The target was the vacuolar protein sorting-associated protein 8 homolog from Ascaridoidea, named by inferred orthology to a human protein.

Target sequence: MGCNKVHSETSRVSEYLQNLILEGNLNQFEASVVRIPIDRQDIHYVMTTCRANRLHDGIIYVYNKALSDYLSPLEEMFENLSGFVDGEVLSDCEIAQGNKLLLYLQCCLAGRAYPFGSLPDDLVDKIPLQTYRCLI

Starting nanobody (VHH) binder, numbered sequentially rather than by an antibody scheme: QVQLQESGGGLVQAGGSLRLSCAASGSISSINYVGWYRQAPGKLRELVAAINKYENTKYADSVKGRFTISRDNAKNTVYLQMNSLKAEDTAVYYCNAIYLTTGGLTEYWGQGTQVTVSS

A model of the two together, with the target as the first chain:
Amino acid sequence: MGCNKVHSETSRVSEYLQNLILEGNLNQFEASVVRIPIDRQDIHYVMTTCRANRLHDGIIYVYNKALSDYLSPLEEMFENLSGFVDGEVLSDCEIAQGNKLLLYLQCCLAGRAYPFGSLPDDLVDKIPLQTYRCLI
Amino acid sequence: QVQLQESGGGLVQAGGSLRLSCAASGSISSINYVGWYRQAPGKLRELVAAINKYENTKYADSVKGRFTISRDNAKNTVYLQMNSLKAEDTAVYYCNAIYLTTGGLTEYWGQGTQVTVSS
Repeated sequence: MGCNKVHSETSRVSEYLQNLILEGNLNQFEASVVRIPIDRQDIHYVMTTCRANRLHDGIIYVYNKALSDYLSPLEEMFENLSGFVDGEVLSDCEIAQGNKLLLYLQCCLAGRAYPFGSLPDDLVDKIPLQTYRCLI
Repeated sequence: QVQLQESGGGLVQAGGSLRLSCAASGSISSINYVGWYRQAPGKLRELVAAINKYENTKYADSVKGRFTISRDNAKNTVYLQMNSLKAEDTAVYYCNAIYLTTGGLTEYWGQGTQVTVSS
């Protein structure tokens, strides 16, 4: 029953996501990316598209789910925020990015997934410690 | 540009062990993710094991407890120690490295090394 189901579903997922971009529907694209299991997605296409369109939740999702990397998104957000503070009045967009950093940091320190849910069991204790060391 | 070269594949009897190596031409300390994938004839390529630059690891369920991924930054090499090998482990094994930046994703693949487990 399911012998080719995974391959078929991956092709359908890729077509669905590509069509959302063709339609200009970035909000639904990102909402779909963070809800569809990562092993059914083409992470090269997804990451490239999220970078090009500044879809930060999509970027975080690929880092966390595909690469088990919880610290690189944190470092990236710190770097981006540092550039904003260097003599510029913060826009609403920059404030929103700062709020996203704070929520992401809270999740990492608590050993929880961003923006909600559980980390894999082998990471629950590791990620808070790695995050704390990144802050010092 | 990073180049990846796999080695350590070959023929081994069931229950035996092999250690695959993936040597990188650049420093692996800056590479975000290194994974070992495998592909048997007629099947899709699947992740076997991965290690990121923070040494967080993940394993396919079919290899947990038998395979161990590790990295040696001084030798710019990632290893896959494969113990208790079974016939279903027979495949071409590929090394994959991913370098993620704010501007994009750069992905490198090795050419693959054959692992054959005889009954």

All structures and outcomes described here were predicted by computation, and none was measured.

The N52R/G104V mutant was predicted to bind far less tightly than the starting design, which remained the baseline. Binder N52 in CDR2 had hydrogen-bonded to the backbone of target L67 and S68, while G104 in CDR3 had only grazed target R51. The mutant could not be placed reliably. A long arginine may have fitted poorly against that backbone, but neither swap was tested alone.

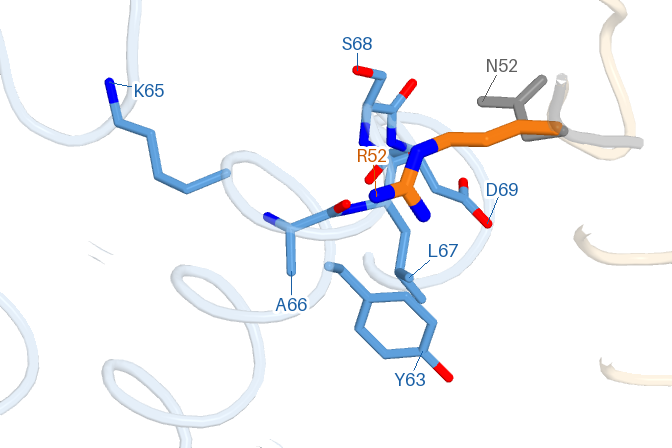
N52R overlaid on the earlier pose near target Y63 and K65 to D69, with the old side chain gray, the new one orange and target residues blue. Throughout, dashed lines are the polar contacts of just the one model drawn; the description keeps to bonds found in a majority of the models.

The modelled interface of L100I/G104T was better than that of the baseline. In CDR3, I100 packed against target Y63 and L67 as leucine had, and T104 made a new hydrogen bond to target H44. The added hydroxyl offered a plausible explanation, although the branched isoleucine could also have contributed. Both swaps were carried forward.

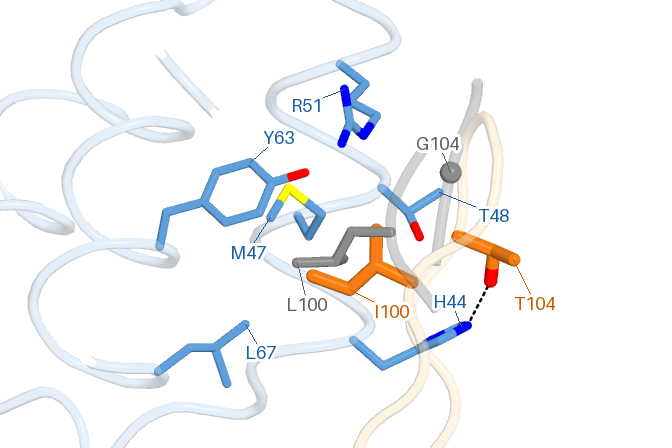
L100I/G104T with target H44, M47, T48, R51, Y63 and L67.

The expected effect of N52Q/G103E was neither stronger nor weaker binding, and the baseline was retained. Binder Q52 lay against target S68 and kept the hydrogen bond to its backbone, but not the one to target L67. E103, like glycine, only brushed target T48 and R51. Elsewhere, binder I100 gained packing with target M47 and binder N56 lost its bond to target S68, so gains and losses may have cancelled.

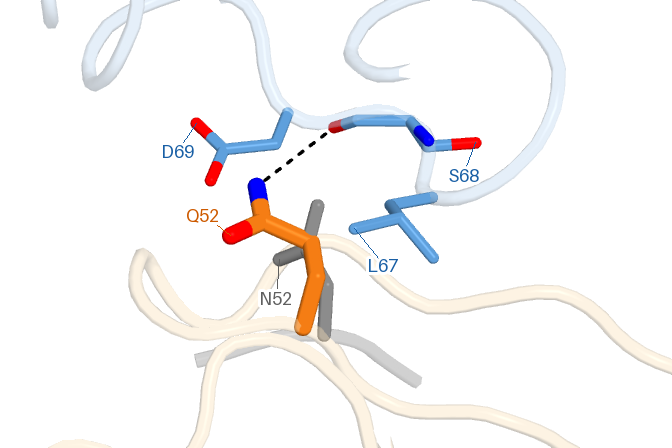
N52Q beside target L67, S68 and D69.

L105N came out of the prediction as a far looser binder than the baseline and was dropped. Binder L105 in CDR3 had rested against target I43, and the mutant had no dependable binding geometry. Asparagine is close to leucine in size but polar, so this single swap suggested that the site needed hydrophobic packing.

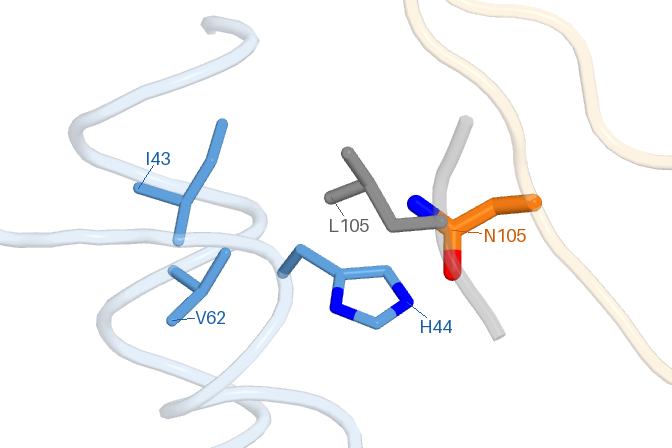
L105N overlaid on the earlier pose near target I43, H44 and V62.

On the computed evidence, N32S/Y33F/I100F was a large loss for binding and was not kept. Binder Y33 in CDR1 and I100 had both packed against target L67, with I100 also meeting target Y63, while binder N32 had made only glancing contacts. The mutant's placement was uncertain. A phenyl ring at position 100 may have crowded this patch, but the CDR1 swaps could equally have been responsible.

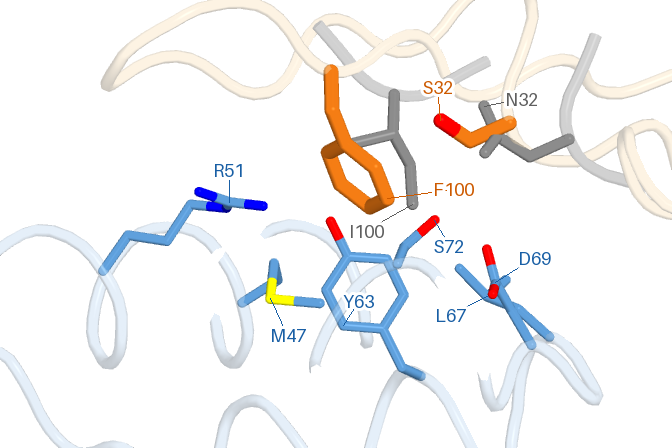
I100F and N32S with target M47, R51, Y63, L67, D69 and S72.

The Y33E/T57I/T104D mutant was expected to bind less tightly than the baseline and was set aside. Binder E33 still packed against target L67, I57 stayed marginal to target D122, and D104 hydrogen-bonded to both target H44 and T48. Further bonds appeared from binder K53 to target S72, and from binder N56 and the E55 backbone to target K126. These added contacts did not explain the decline.

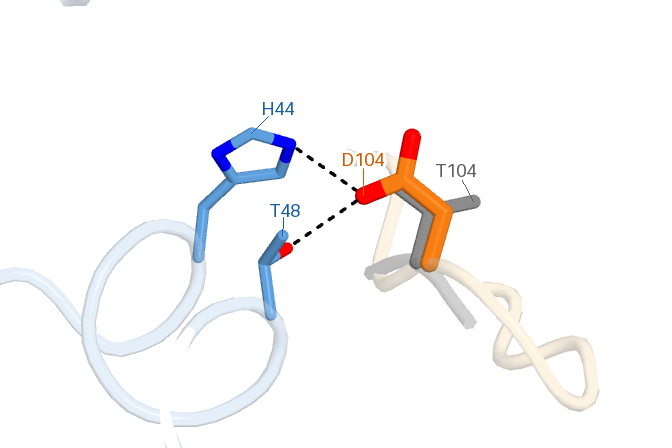
T104D beside target H44 and T48.

For N32L/Y33V/K58Y, the predicted interface was far worse, leaving the baseline unchanged. No reliable complex emerged. Of the replaced binder residues, only Y33 had packed firmly, against target L67, whereas K58 in CDR2 had skimmed target K65, A66 and S68. Valine may have been too short to reach its partner, or the other swaps too bulky.

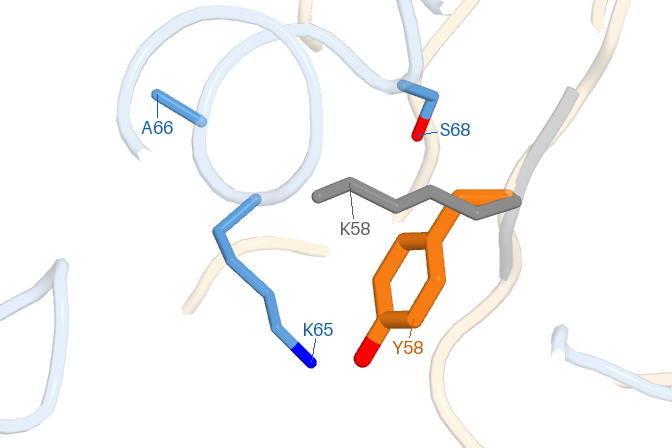
K58Y overlaid on the earlier pose near target K65, A66 and S68.

The computed effect of Y33P/N52A/Y54H was much weaker binding, and the mutant was discarded. Its orientation on the target was unresolved. Alanine could not reproduce the side-chain hydrogen bonds of binder N52, histidine shrank the ring that had lain against target D69 and L71, and proline may have distorted CDR1 beside target L67. Any of these could have mattered.

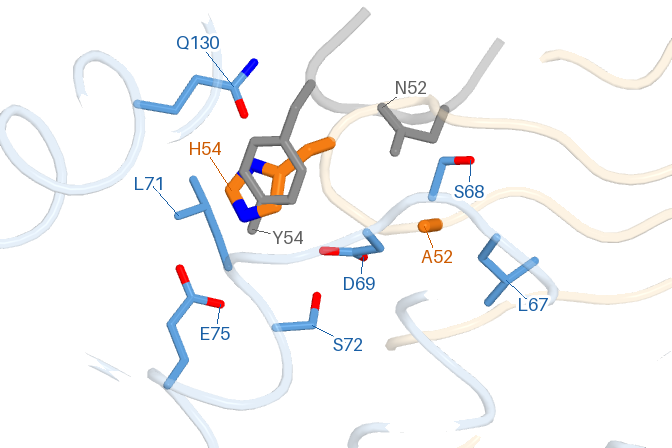
Y54H and N52A with target L67, S68, D69, L71, S72, E75 and Q130.

N52T/L105V was modelled as a far looser binder and was also rejected. With no trustworthy structure for the mutant, only the earlier contacts offered clues. Both swaps introduced short, beta-branched side chains, which may have failed to reach the backbone of target L67 and S68 from position 52, or target I43 from position 105.

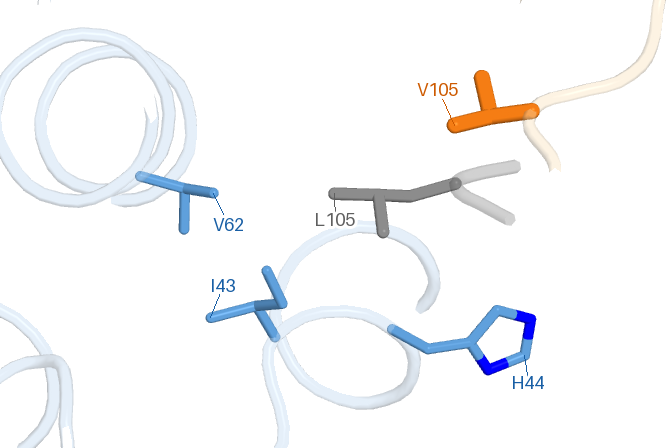
L105V overlaid on the earlier pose near target I43, H44 and V62.

Judged by the prediction, S29F/Y33E/G103T was a gain for binding, and it became the baseline. Direct contacts changed little: binder F29 had no stable partner, E33 took over the packing against target L67, and T103 remained at the edge of target T48 and R51. However, binder I100 gained packing with target M47, and binder T104 with target T48, suggesting that CDR3 sat more snugly. Y33E had now appeared in both a loss and a gain, so it could not be credited alone.

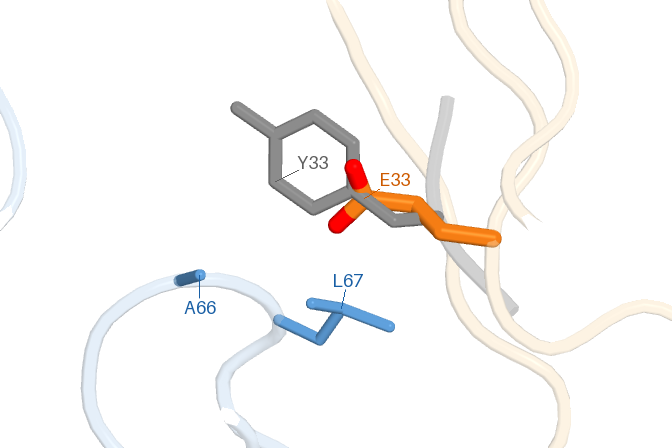
Y33E beside target A66 and L67.

The K58W/T102Y mutant was predicted to bind far less tightly than this baseline and was not retained. Binder K58 had by now formed a hydrogen bond to the backbone of target A66, while T102 lightly touched target R51. The mutant could not be positioned with confidence. Losing the lysine bond and having to accommodate large aromatic rings were both possible causes.

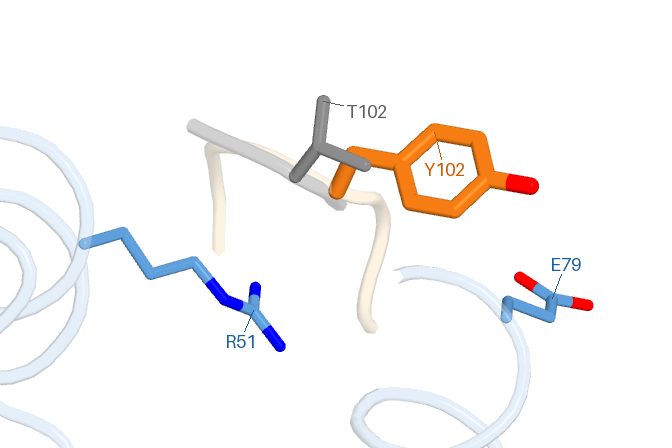
T102Y with target R51 and E79.

The computed interface of T102R was better than that of the baseline, and the swap was carried forward. Where threonine had hardly engaged the target, binder R102 packed against target E76, formed a salt bridge with target E79 and hydrogen-bonded to target N80. It also brought a positive charge close to target R51. Reaching the acidic patch with a long, basic side chain apparently outweighed that repulsion.

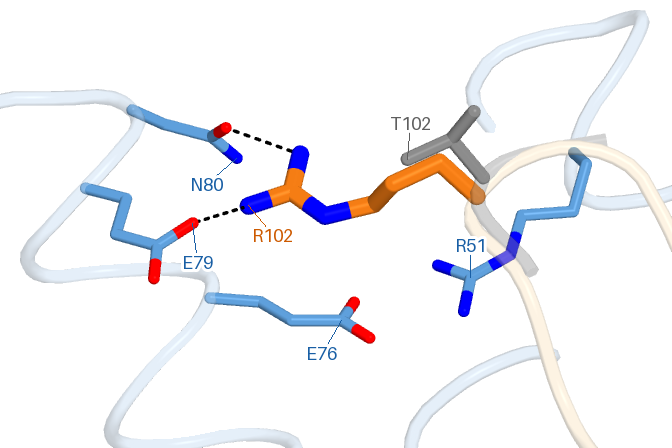
T102R with target R51, E76, E79 and N80.

The predicted effect of S30I/E107Q was to leave binding about the same, so neither swap was adopted. Binder position 30 had no persistent contact before or after. Position 107 traded a faint contact with target K5 for one with target I43, consistent with a peripheral role for its charge.

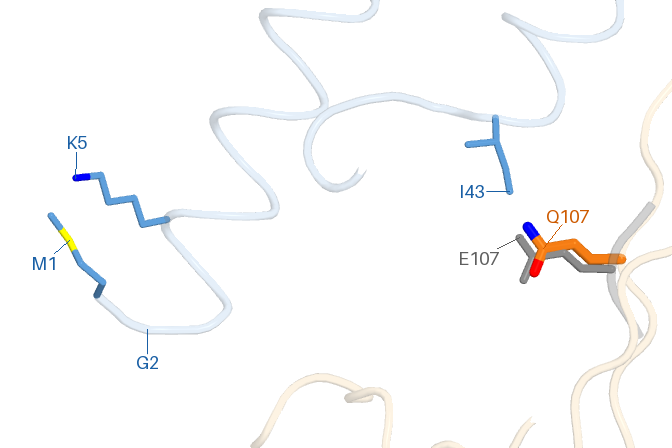
E107Q with target M1, G2, K5 and I43.

F29G/I100V came out on par with the baseline in modelled binding and was not taken up. Binder position 29 lacked a lasting contact with or without its ring. V100 kept the packing against target Y63 but lost that with target M47 and L67. A smaller aliphatic residue therefore seemed tolerable here, at least alongside F29G.

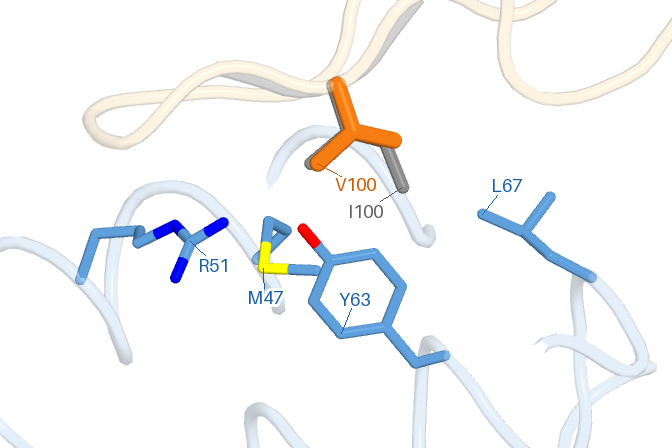
I100V with target M47, R51, Y63 and L67.

As modelled, N56T/T101M was a large loss for binding, and the baseline stood. Binder N56 had hydrogen-bonded to target Q130 and the backbone of target S68 while packing against target L123, whereas T56 only grazed them. M101 preserved its backbone bond to target R51. Binder K53 gained a bond to target S72, but binder Y54 lost its backbone bond to target Q130, and R102 drew away from target E76 and R51. The contacts pointed to N56T, although T101M could have shifted CDR3.

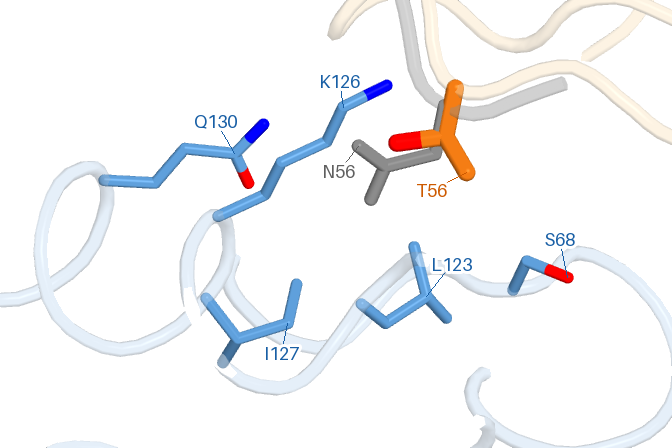
N56T with target S68, L123, K126, I127 and Q130.

The E33D/N96Y/T103H mutant was expected to bind far less tightly and was dropped. Binder D33 still met target L67, position 96 still had no stable partner, and H103 stayed marginal to target T48 and R51. Framework L44 of the binder even gained packing with target V6, and Y54 a hydrogen bond to target S72. The contacts left this loss unexplained.

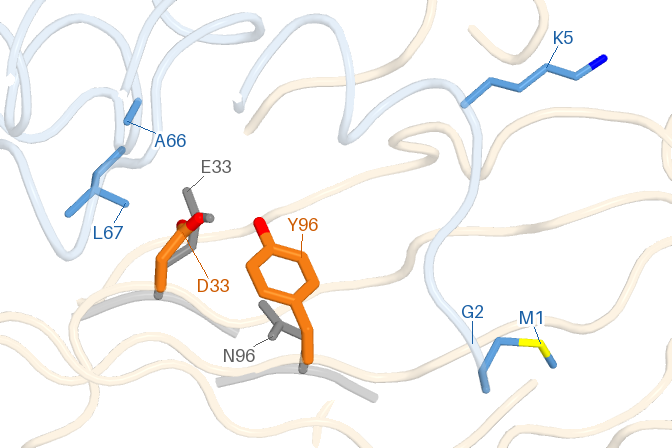
E33D and N96Y with target M1, G2, K5, A66 and L67.

The modelled interface of T57P/T104D/E107Q was worse than that of the baseline, which was kept. Binder T104 had by this stage been hydrogen-bonded to target T48, whereas D104 merely packed against it. P57 and Q107 made only light contacts. Binder N56 lost its bond to the backbone of target S68, perhaps because of the adjacent proline, while Y54 gained one to target S72. Both mutants carrying T104D had fared worse, possibly reflecting the cost of partly burying a charge, but neither isolated it.

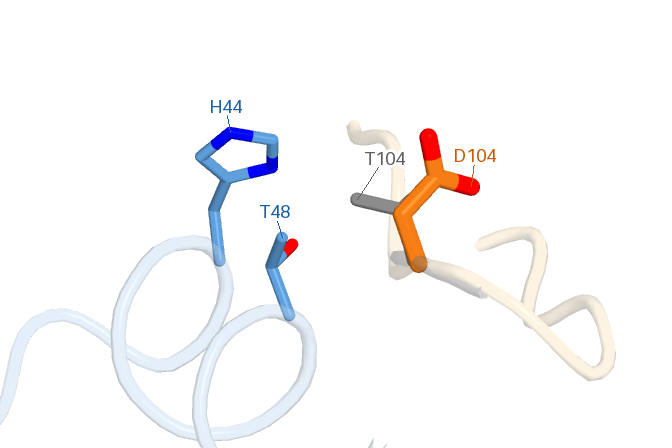
T104D with target H44 and T48.

The expected effect of S30I alone was neither stronger nor weaker binding, and it was not adopted. Neither serine nor isoleucine at this CDR1 position engaged the target consistently, so the added hydrophobic surface presumably had nothing to pack against.

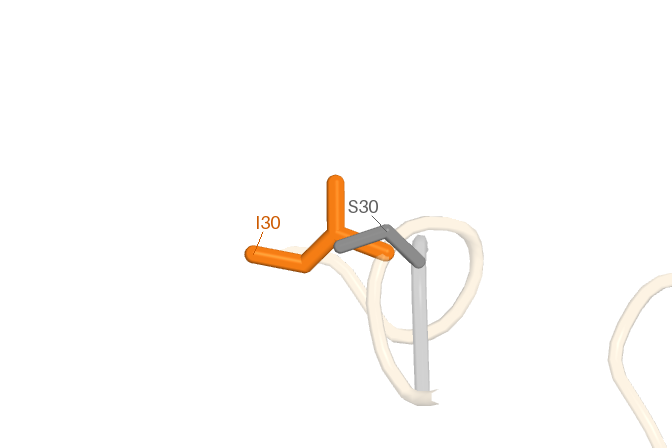
S30I, with no target residue near enough to be drawn.

The best design overall was S29F/Y33E/L100I/T102R/G103T/G104T. It had a confidently modelled interface and was predicted to bind far better than the starting nanobody.

Final sequence: QVQLQESGGGLVQAGGSLRLSCAASGSIFSINEVGWYRQAPGKLRELVAAINKYENTKYADSVKGRFTISRDNAKNTVYLQMNSLKAEDTAVYYCNAIYITRTTLTEYWGQGTQVTVSS

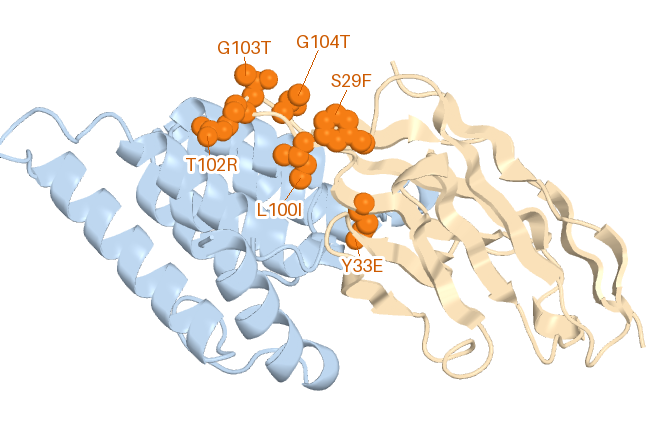
The whole final complex, with the target pale blue, the binder pale orange and side chains that differ from the start as orange spheres.

Overall, the predictions favored a CDR3 that combined aliphatic packing with polar reach. This meant isoleucine, or possibly valine, at binder position 100 against target Y63, leucine at 105 against target I43, H44 and M47, and threonine at 104 beside target T48. The backbone of binder T101 bonded to target R51. Arginine at 102, reaching target E76, E79 and N80, was the only gain isolated by a single swap.

In CDR2, the favored binder kept hydrogen-bonding amides at 52 and 56 for the target backbone around S68, with N56 also serving target Q130. It retained Y54 against target D69, L71 and E75, and K58 against target A66. Binder N32 and E33 covered target L67, while positions 29 and 30 appeared permissive.

The predictions most directly disfavored polar asparagine at binder position 105. Less certainly, because the swaps came in groups, they argued against aspartate at 104, threonine at 56, valine at 105, non-amide residues at 52, short side chains at 33, and aromatic rings at 58, 100 or 102.